# Nanobody substitutions against a cation efflux protein domain

The target was a cation efflux protein cytoplasmic domain-containing protein from Micrococcaceae, possibly a single domain of it.

Target sequence: METETIARAAQQAAQHSSEISDAEIRISGSAQHPVLYARYTLRVEARALDGMNLIRETLIPDLEQALGAQFVEKHISIDFLPKKAEPSNKITLSV

Starting nanobody, numbered sequentially along the chain: DVQLVESGGGLVQPGGSLRLSCAASESISNIILMAWYRQGPGEQRELVAVITNGGSANYADSVKGRFTISRDNAKNMVYLLMSNLRPEDTAVYYCNRGKGTPWGQGTQVTVSS

The two are predicted to dock like this:
């Protein structure tokens, strides 16, 4: 349980950001040799670089600090929200 | 590194309540995860609760429903409200942002009839 508790917290932290709509995080392996499995769903493809930088520079390092160990393997998947025929396709022309 | 100082421990009877405080030497607003740990006599240090910068809380099963972690980023404070205390909750309690950060002195909580 401690790693599951930390993984849940990391999921919630990622979902709080404006760049990430969903996160699924699982930590396996041993305490000395932890393995990260993470899937992040980003809200907007146009801001993908911001989302990837947040993951690489903030979220994963903070998770490693919480664990007190660096991941020996990181399996990271990046997805985007499905494109839909949503209200964004009903943009009022402004001029 | 941020310096973290724990306080608020004491002697309390079973069923009682205490609020622990953790004062940070600098802003915690950008610290993603803040946590409380405890170490009982002859035991390894264990995670009790963790709170995100967004305010989401997660708890060890042994304290779920009895303990509440919170943070006040404006005051650079993290709190642990402990209710319905049991003798098994007797421990030194530590505030930390993660196991890779040096531990403070902690604050002793003793639950005794």
């Amino acid at each position: 349980m401690e790693t599951e508790t930390i993984a849940r917290a990391a999921q919630q932290a990622a979902q709080h950001s404006s760049e990430i709509s969903d996160a699924e995080i699982r930590i396996s392996g041993s305490a000395q040799h932890p393995v990260l499995y993470a899937r992040y769903t980003l809200r907007v493809e146009a801001r993908a670089l911001d989302g990837m930088n947040l993951i690489r520079e903030t979220l994963i390092p903070d998770l490693e600090q919480a664990l007190g160990a660096q991941f020996v393997e990181k399996h990271i998947s990046i997805d985007f929200l499905p494109k839909k025929a949503e209200p964004s396709n009903k943009i009022t022309l402004s001029v | 590194d941020v310096q973290l100082v724990e306080s608020g421990g004491g002697l309390v009877q079973p069923g009682g309540s205490l609020r622990l405080s953790c004062a940070a030497s600098e802003s915690i607003s950008n610290i993603i995860l803040m946590a409380w740990y405890r170490q009982g006599p002859g035991e390894q240090r264990e995670l009790v609760a963790v709170i995100t910068n967004g305010g989401s809380a997660n708890y060890a099963d042994s304290v779920k429903g009895r303990f509440t972690i919170s943070r006040d980023n404006a005051k650079n404070m993290v709190y642990l409200l402990m209710s319905n205390l049991r003798p098994e909750d007797t421990a030194v309690y530590y505030c930390n942002r993660g196991k890779g950060t040096p531990w403070g002195q902690g604050t002793q909580v003793t639950v005794s009839s």

All structures and binding outcomes here were computed by modelling, and none was measured.

## 1. N30->G

With N30->G, the binder was predicted to hold the target about as before, so the starting design remained the incumbent, the best design so far. In CDR1, N30 had only grazed target D62, and glycine made no lasting contact. The amide apparently contributed little.

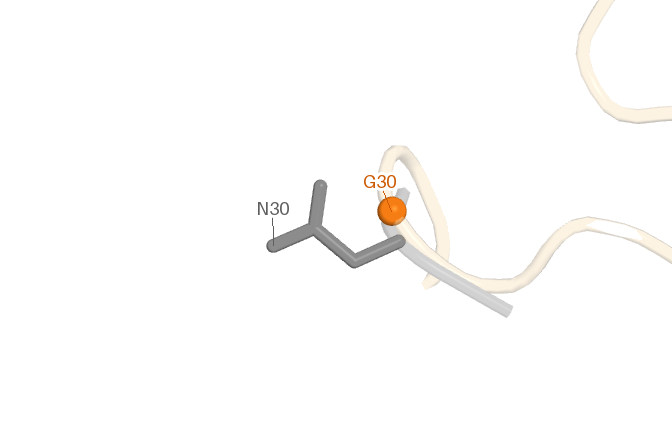
Binder N30->G, with no target residue near enough to draw; close-ups show the old side chain in gray, the new in orange and target residues in blue. Here and below, any dashes link polar atoms that lie close in one sampled model; the text goes by what most predictions agree on, which may be fewer bonds.

## 2. N53->M

After N53->M, the complex was expected to form far less readily. N53, in CDR2, had merely brushed target H16, yet the methionine variant could not be placed reliably on the target. So faint a contact did not explain the loss.

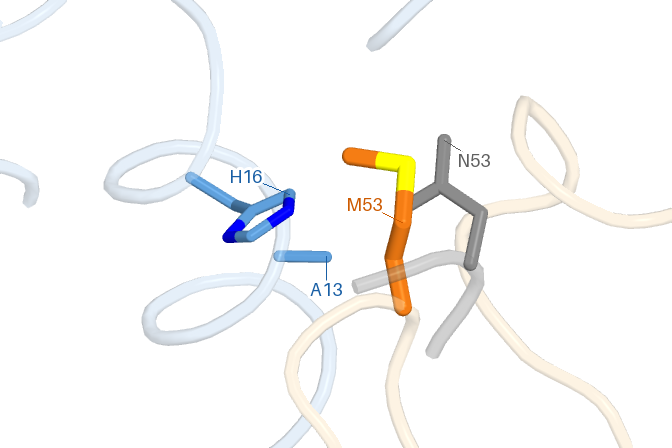
Binder N53->M with target A13 and H16.

## 3. G100->Y

The predicted outcome of G100->Y was a loss of engagement. This CDR3 glycine had lightly touched target Q65 and G68, and tyrosine rested against both. Binder K99 also reached G68, while binder I32 left target T58. The added bulk may have disturbed how the loops sat.

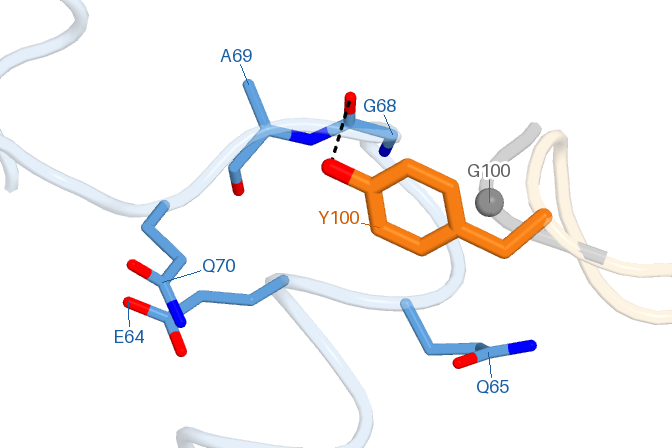
Binder G100->Y with target E64, Q65, G68, A69 and Q70.

## 4. V50->Y

The V50->Y variant showed much poorer predicted binding. V50, in CDR2, had lain against A9 on the target's N-terminal helix, and tyrosine left no dependable binding arrangement. Alanine lets a partner approach a helix closely, so there was probably no room for an aromatic ring.

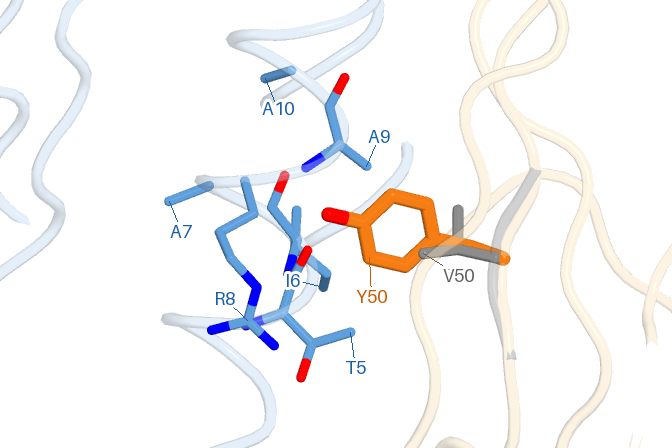
Binder V50->Y, overlaid on the earlier pose, with target T5 through A10.

## 5. S56->V

Against the incumbent, S56->V was a computed wash and was not kept. Serine and valine at this CDR2 position both leaned on target Q12, suggesting that the hydroxyl was dispensable. Binder N58 gained a hydrogen bond to target R8, and binder R97 a salt bridge to target D62, without a net benefit.

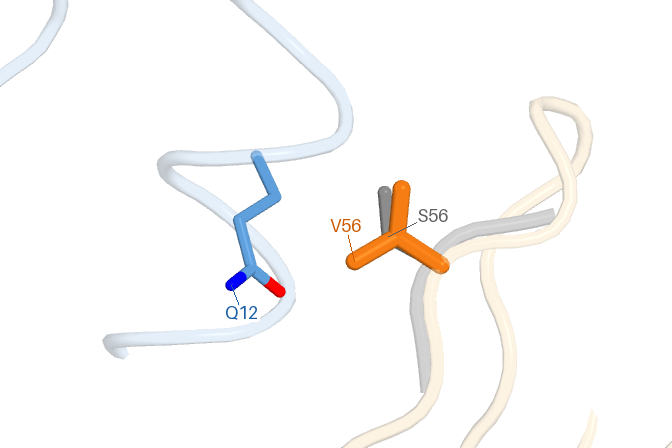
Binder S56->V with target Q12.

## 6. K99->N

With K99->N, the binder was predicted to bind far more loosely. The CDR3 lysine had formed a salt bridge with target E2 and a backbone-to-backbone hydrogen bond with target Q65. The asparagine variant had no trustworthy pose, plausibly because a short, neutral side chain could not replace the charge pair.

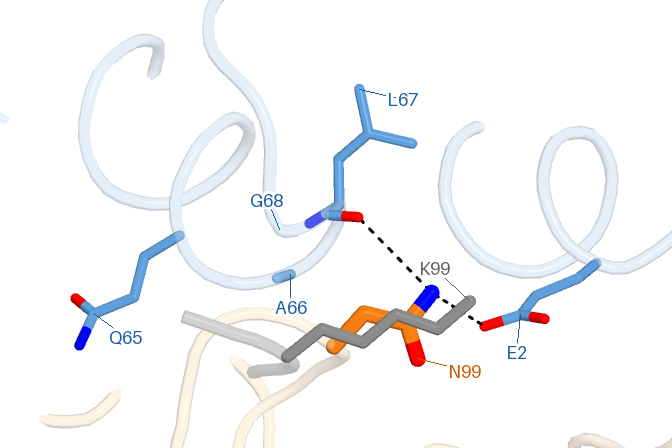
Binder K99->N with target E2 and Q65 through G68.

## 7. L33->V

Following L33->V, the complex was expected to assemble much less readily. L33, in CDR1, had pressed against target A9, whereas the valine variant found no convincing placement. Both residues are hydrophobic, so leucine's greater reach or different branching probably mattered.

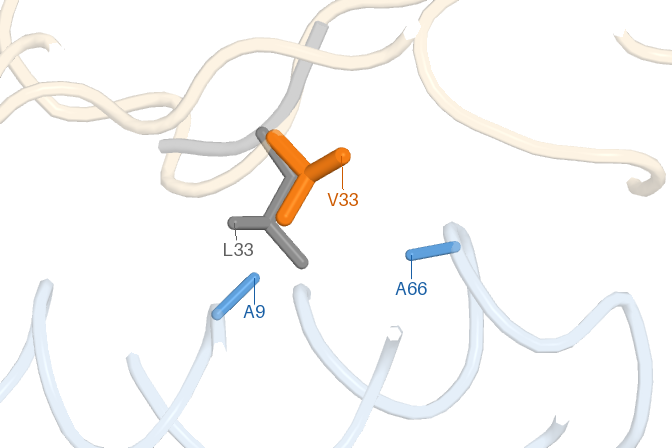
Binder L33->V with target A9 and A66.

## 8. T52->V

The modelled result of T52->V was weaker engagement. Valine kept this CDR2 threonine's contacts with target A9 and A13, and binder N58 gained a hydrogen bond to target R8. These contacts did not explain the decline. The two side chains have similar shapes, so the hydroxyl may have been useful.

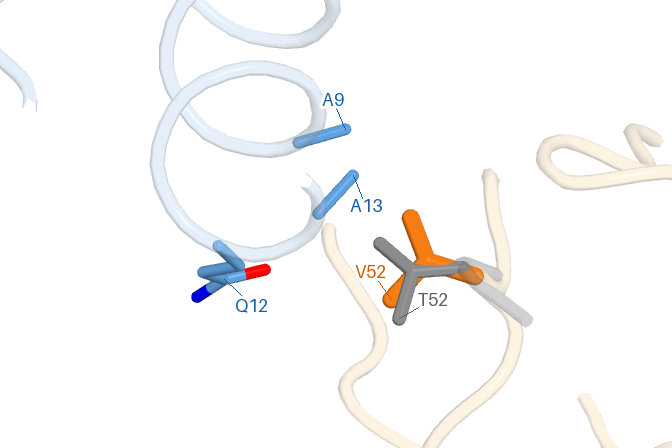
Binder T52->V with target A9, Q12 and A13.

## 9. N58->S

The N58->S variant showed sharply reduced predicted binding. In CDR2, N58 had nestled against target R8 and A9 and hydrogen-bonded to Q12. With serine, no reliable complex emerged. Although still polar, serine was probably too short to do the amide's work along the helix.

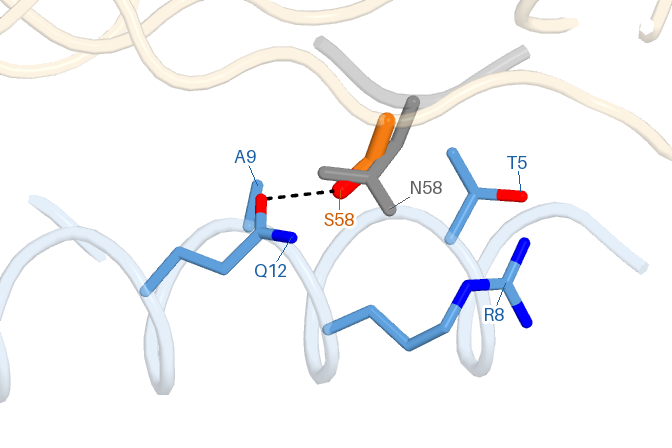
Binder N58->S with target T5, R8, A9 and Q12.

## 10. T101->S

Relative to the incumbent, T101->S was a predicted gain, and the variant took its place. The CDR3 threonine had only skimmed target Q65, but serine hydrogen-bonded to it. Binder G100 added a backbone hydrogen bond to Q65, and binder N58 bonded to target R8. Removing a methyl group may have let the loop settle into better hydrogen-bonding geometry.

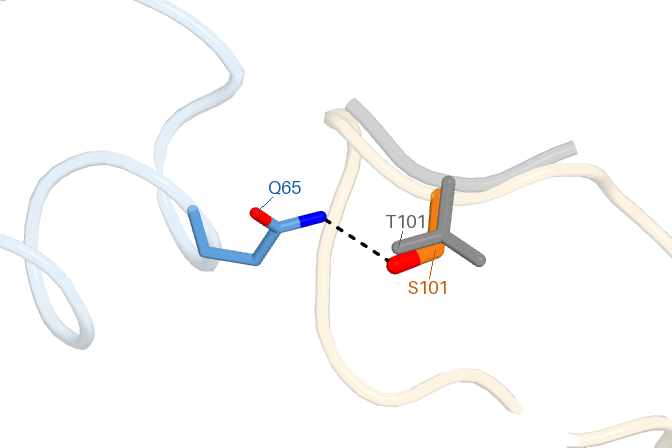
Binder T101->S with target Q65.

## 11. K99->R

With K99->R, the binder was predicted to bind far more tightly, and this variant, retaining S101, became the incumbent. Arginine preserved lysine's salt bridge to target E2 and the backbone hydrogen bonds now made with Q65 and A66. It also lay against target L67, although framework residue L47 of the binder lost a backbone hydrogen bond to E2. The longer side chain seemed to add packing while keeping the charge that asparagine had lacked.

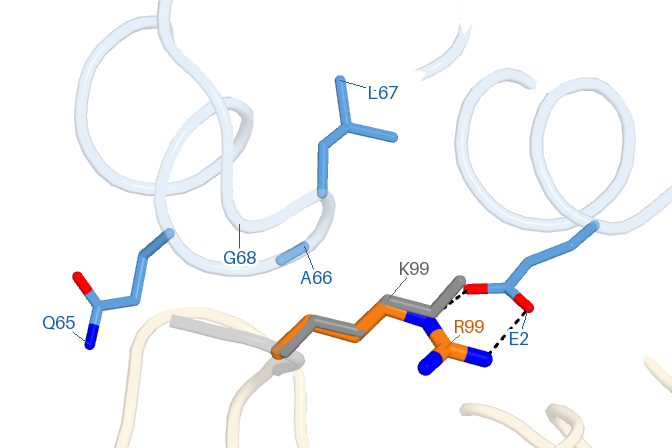
Binder K99->R with target E2 and Q65 through G68.

## 12. R97->T

After R97->T, the complex was expected to form far less readily. In the incumbent, this CDR3 arginine made a salt bridge with target D62, and the threonine variant could not be positioned with confidence. Short and uncharged, threonine presumably had no way to maintain that link.

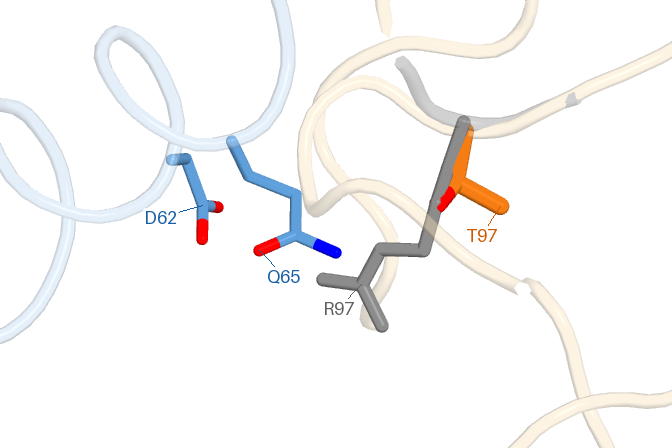
Binder R97->T, overlaid on the earlier pose, with target D62 and Q65.

## 13. I32->L

The predicted outcome of I32->L was essentially no change, and the incumbent stayed. In CDR1, isoleucine had rested on target D62. Leucine also reached A13 and L59, while binder R97 came against target Q65. Touching more of the target brought no evident advantage.

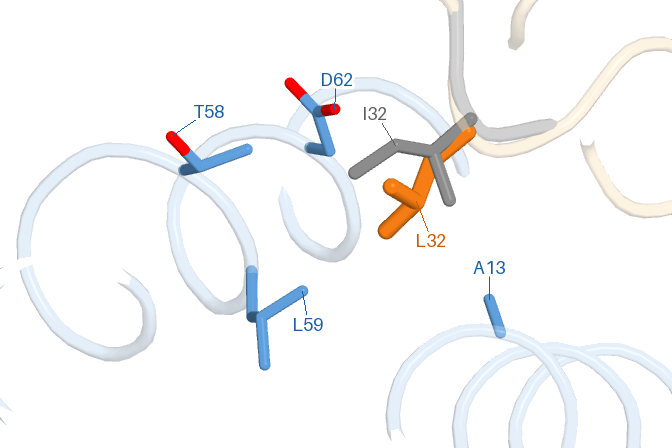
Binder I32->L with target A13, T58, L59 and D62.

## 14. R99->Y

The R99->Y variant showed much poorer predicted binding. Arginine's links to target E2, Q65, A66 and L67 disappeared, and the binder adopted a different pose, with tyrosine against target M52, R56, I60, K74 and I76. As with asparagine, removing the positive charge appeared to undermine the original arrangement.

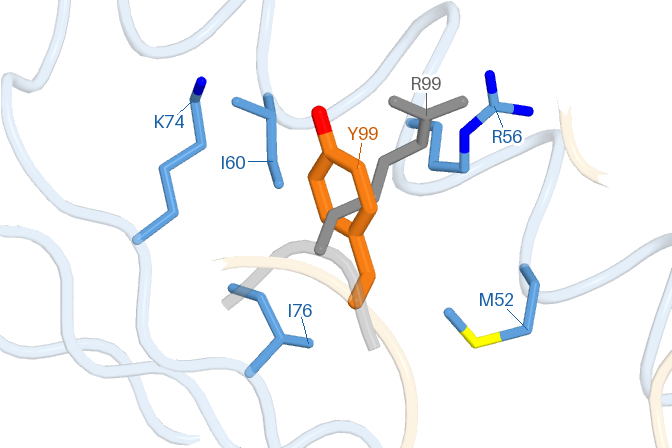
Binder R99->Y, with the old binder overlaid on the new pose, and target M52, R56, I60, K74 and I76.

## 15. T52->R

Compared with the incumbent, T52->R was a large computed loss. Threonine had sat against target A9 and A13, whereas arginine kept no stable contact and the binder docked differently. A long, charged side chain was probably a poor match for this small nonpolar patch.

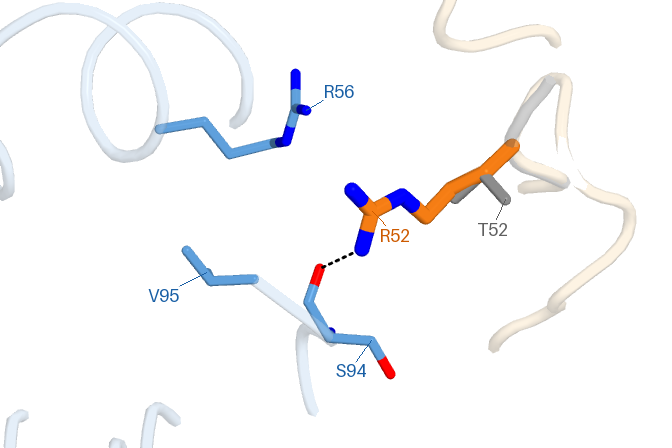
Binder T52->R, with the old binder overlaid on the new pose, and target R56, S94 and V95.

## 16. G100->E

With G100->E, the binder was predicted to hold the target far more loosely. Glutamate retained glycine's backbone hydrogen bond to target Q65 and added packing against Q65 and G68. Binder I32 gained contact with target T58, and binder R97 touched and hydrogen-bonded to Q65. These additions did not account for the loss. Since tyrosine had also fared worse, the loop may have needed glycine's small size or backbone freedom.

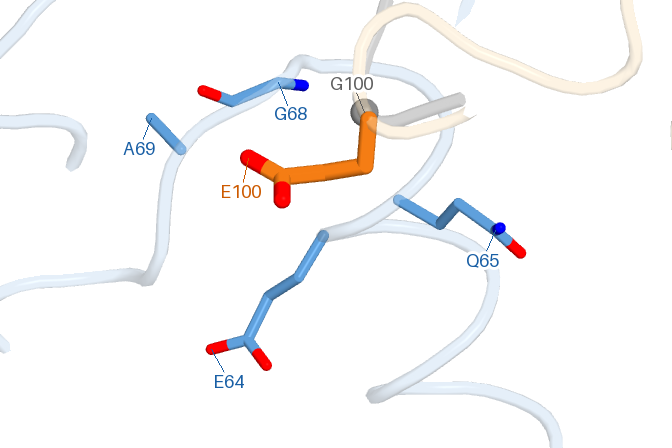
Binder G100->E with target E64, Q65, G68 and A69.

## 17. V50->A

Following V50->A, the complex was expected to assemble much less readily. Valine had covered target A9, but alanine only brushed T5, and the pose shifted. Binder I32 moved onto target A9, A10 and A13, while binder L47, T52 and S56 lost their respective contacts with I6, A13 and Q12. Together with the tyrosine result, this suggested a space that valine fitted closely.

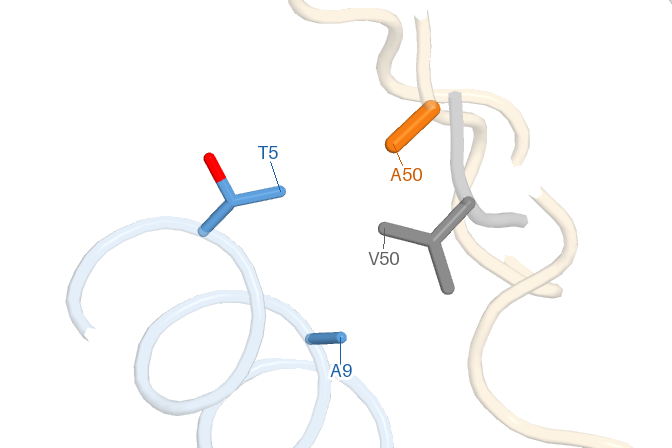
Binder V50->A with target T5 and A9.

## 18. I32->M

The modelled effect of I32->M on engagement was negligible, and it was not adopted. Methionine kept isoleucine's contact with target D62 and extended to A13, L59 and L63, while binder R97 met target Q65. As with leucine, the position seemed tolerant of another hydrophobic shape without rewarding it.

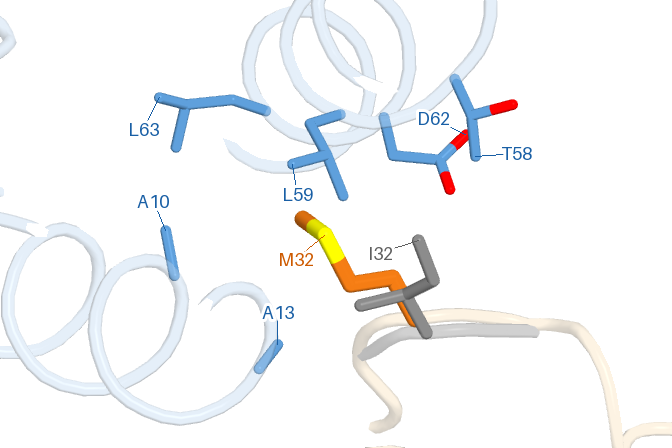
Binder I32->M with target A10, A13, T58, L59, D62 and L63.

## What the predictions favored

The best design carried K99->R/T101->S. Its predicted binding was far better than that of the starting nanobody, and its interface was modelled with confidence.

Final sequence: DVQLVESGGGLVQPGGSLRLSCAASESISNIILMAWYRQGPGEQRELVAVITNGGSANYADSVKGRFTISRDNAKNMVYLLMSNLRPEDTAVYYCNRGRGSPWGQGTQVTVSS

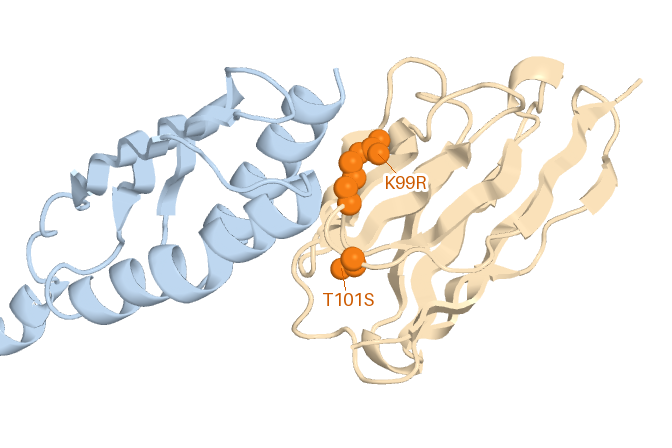
The whole final complex, with the target in pale blue, the binder in pale orange and side chains differing from the start as orange spheres.

Along the target's N-terminal helix, the predictions favored closely fitted side chains. Binder L33 and V50 supplied medium-sized hydrophobic groups against target A9, and the small, hydroxyl-bearing T52 covered A9 and A13. Binder N58 provided an amide for hydrogen bonds to target R8 and Q12. Framework L47, never varied, lay against target E2, T5 and I6.

In CDR3, they favored long, positive side chains facing the target's acidic residues: binder R97 against D62, and binder R99 against E2, with additional packing on L67. Around target Q65, small residues did best, with binder G100 hydrogen-bonding through its backbone and serine preferred to threonine at 101. Binder positions 30, 32 and 56 tolerated the substitutions tried.

The changes to avoid, on these predictions, were removing the charge at binder 97 or 99, shortening 33 or 58, resizing 50, replacing T52 with valine or arginine, giving 100 a bulky or acidic side chain, and putting methionine at 53. Additional contacts alone were an unreliable guide to better predicted binding.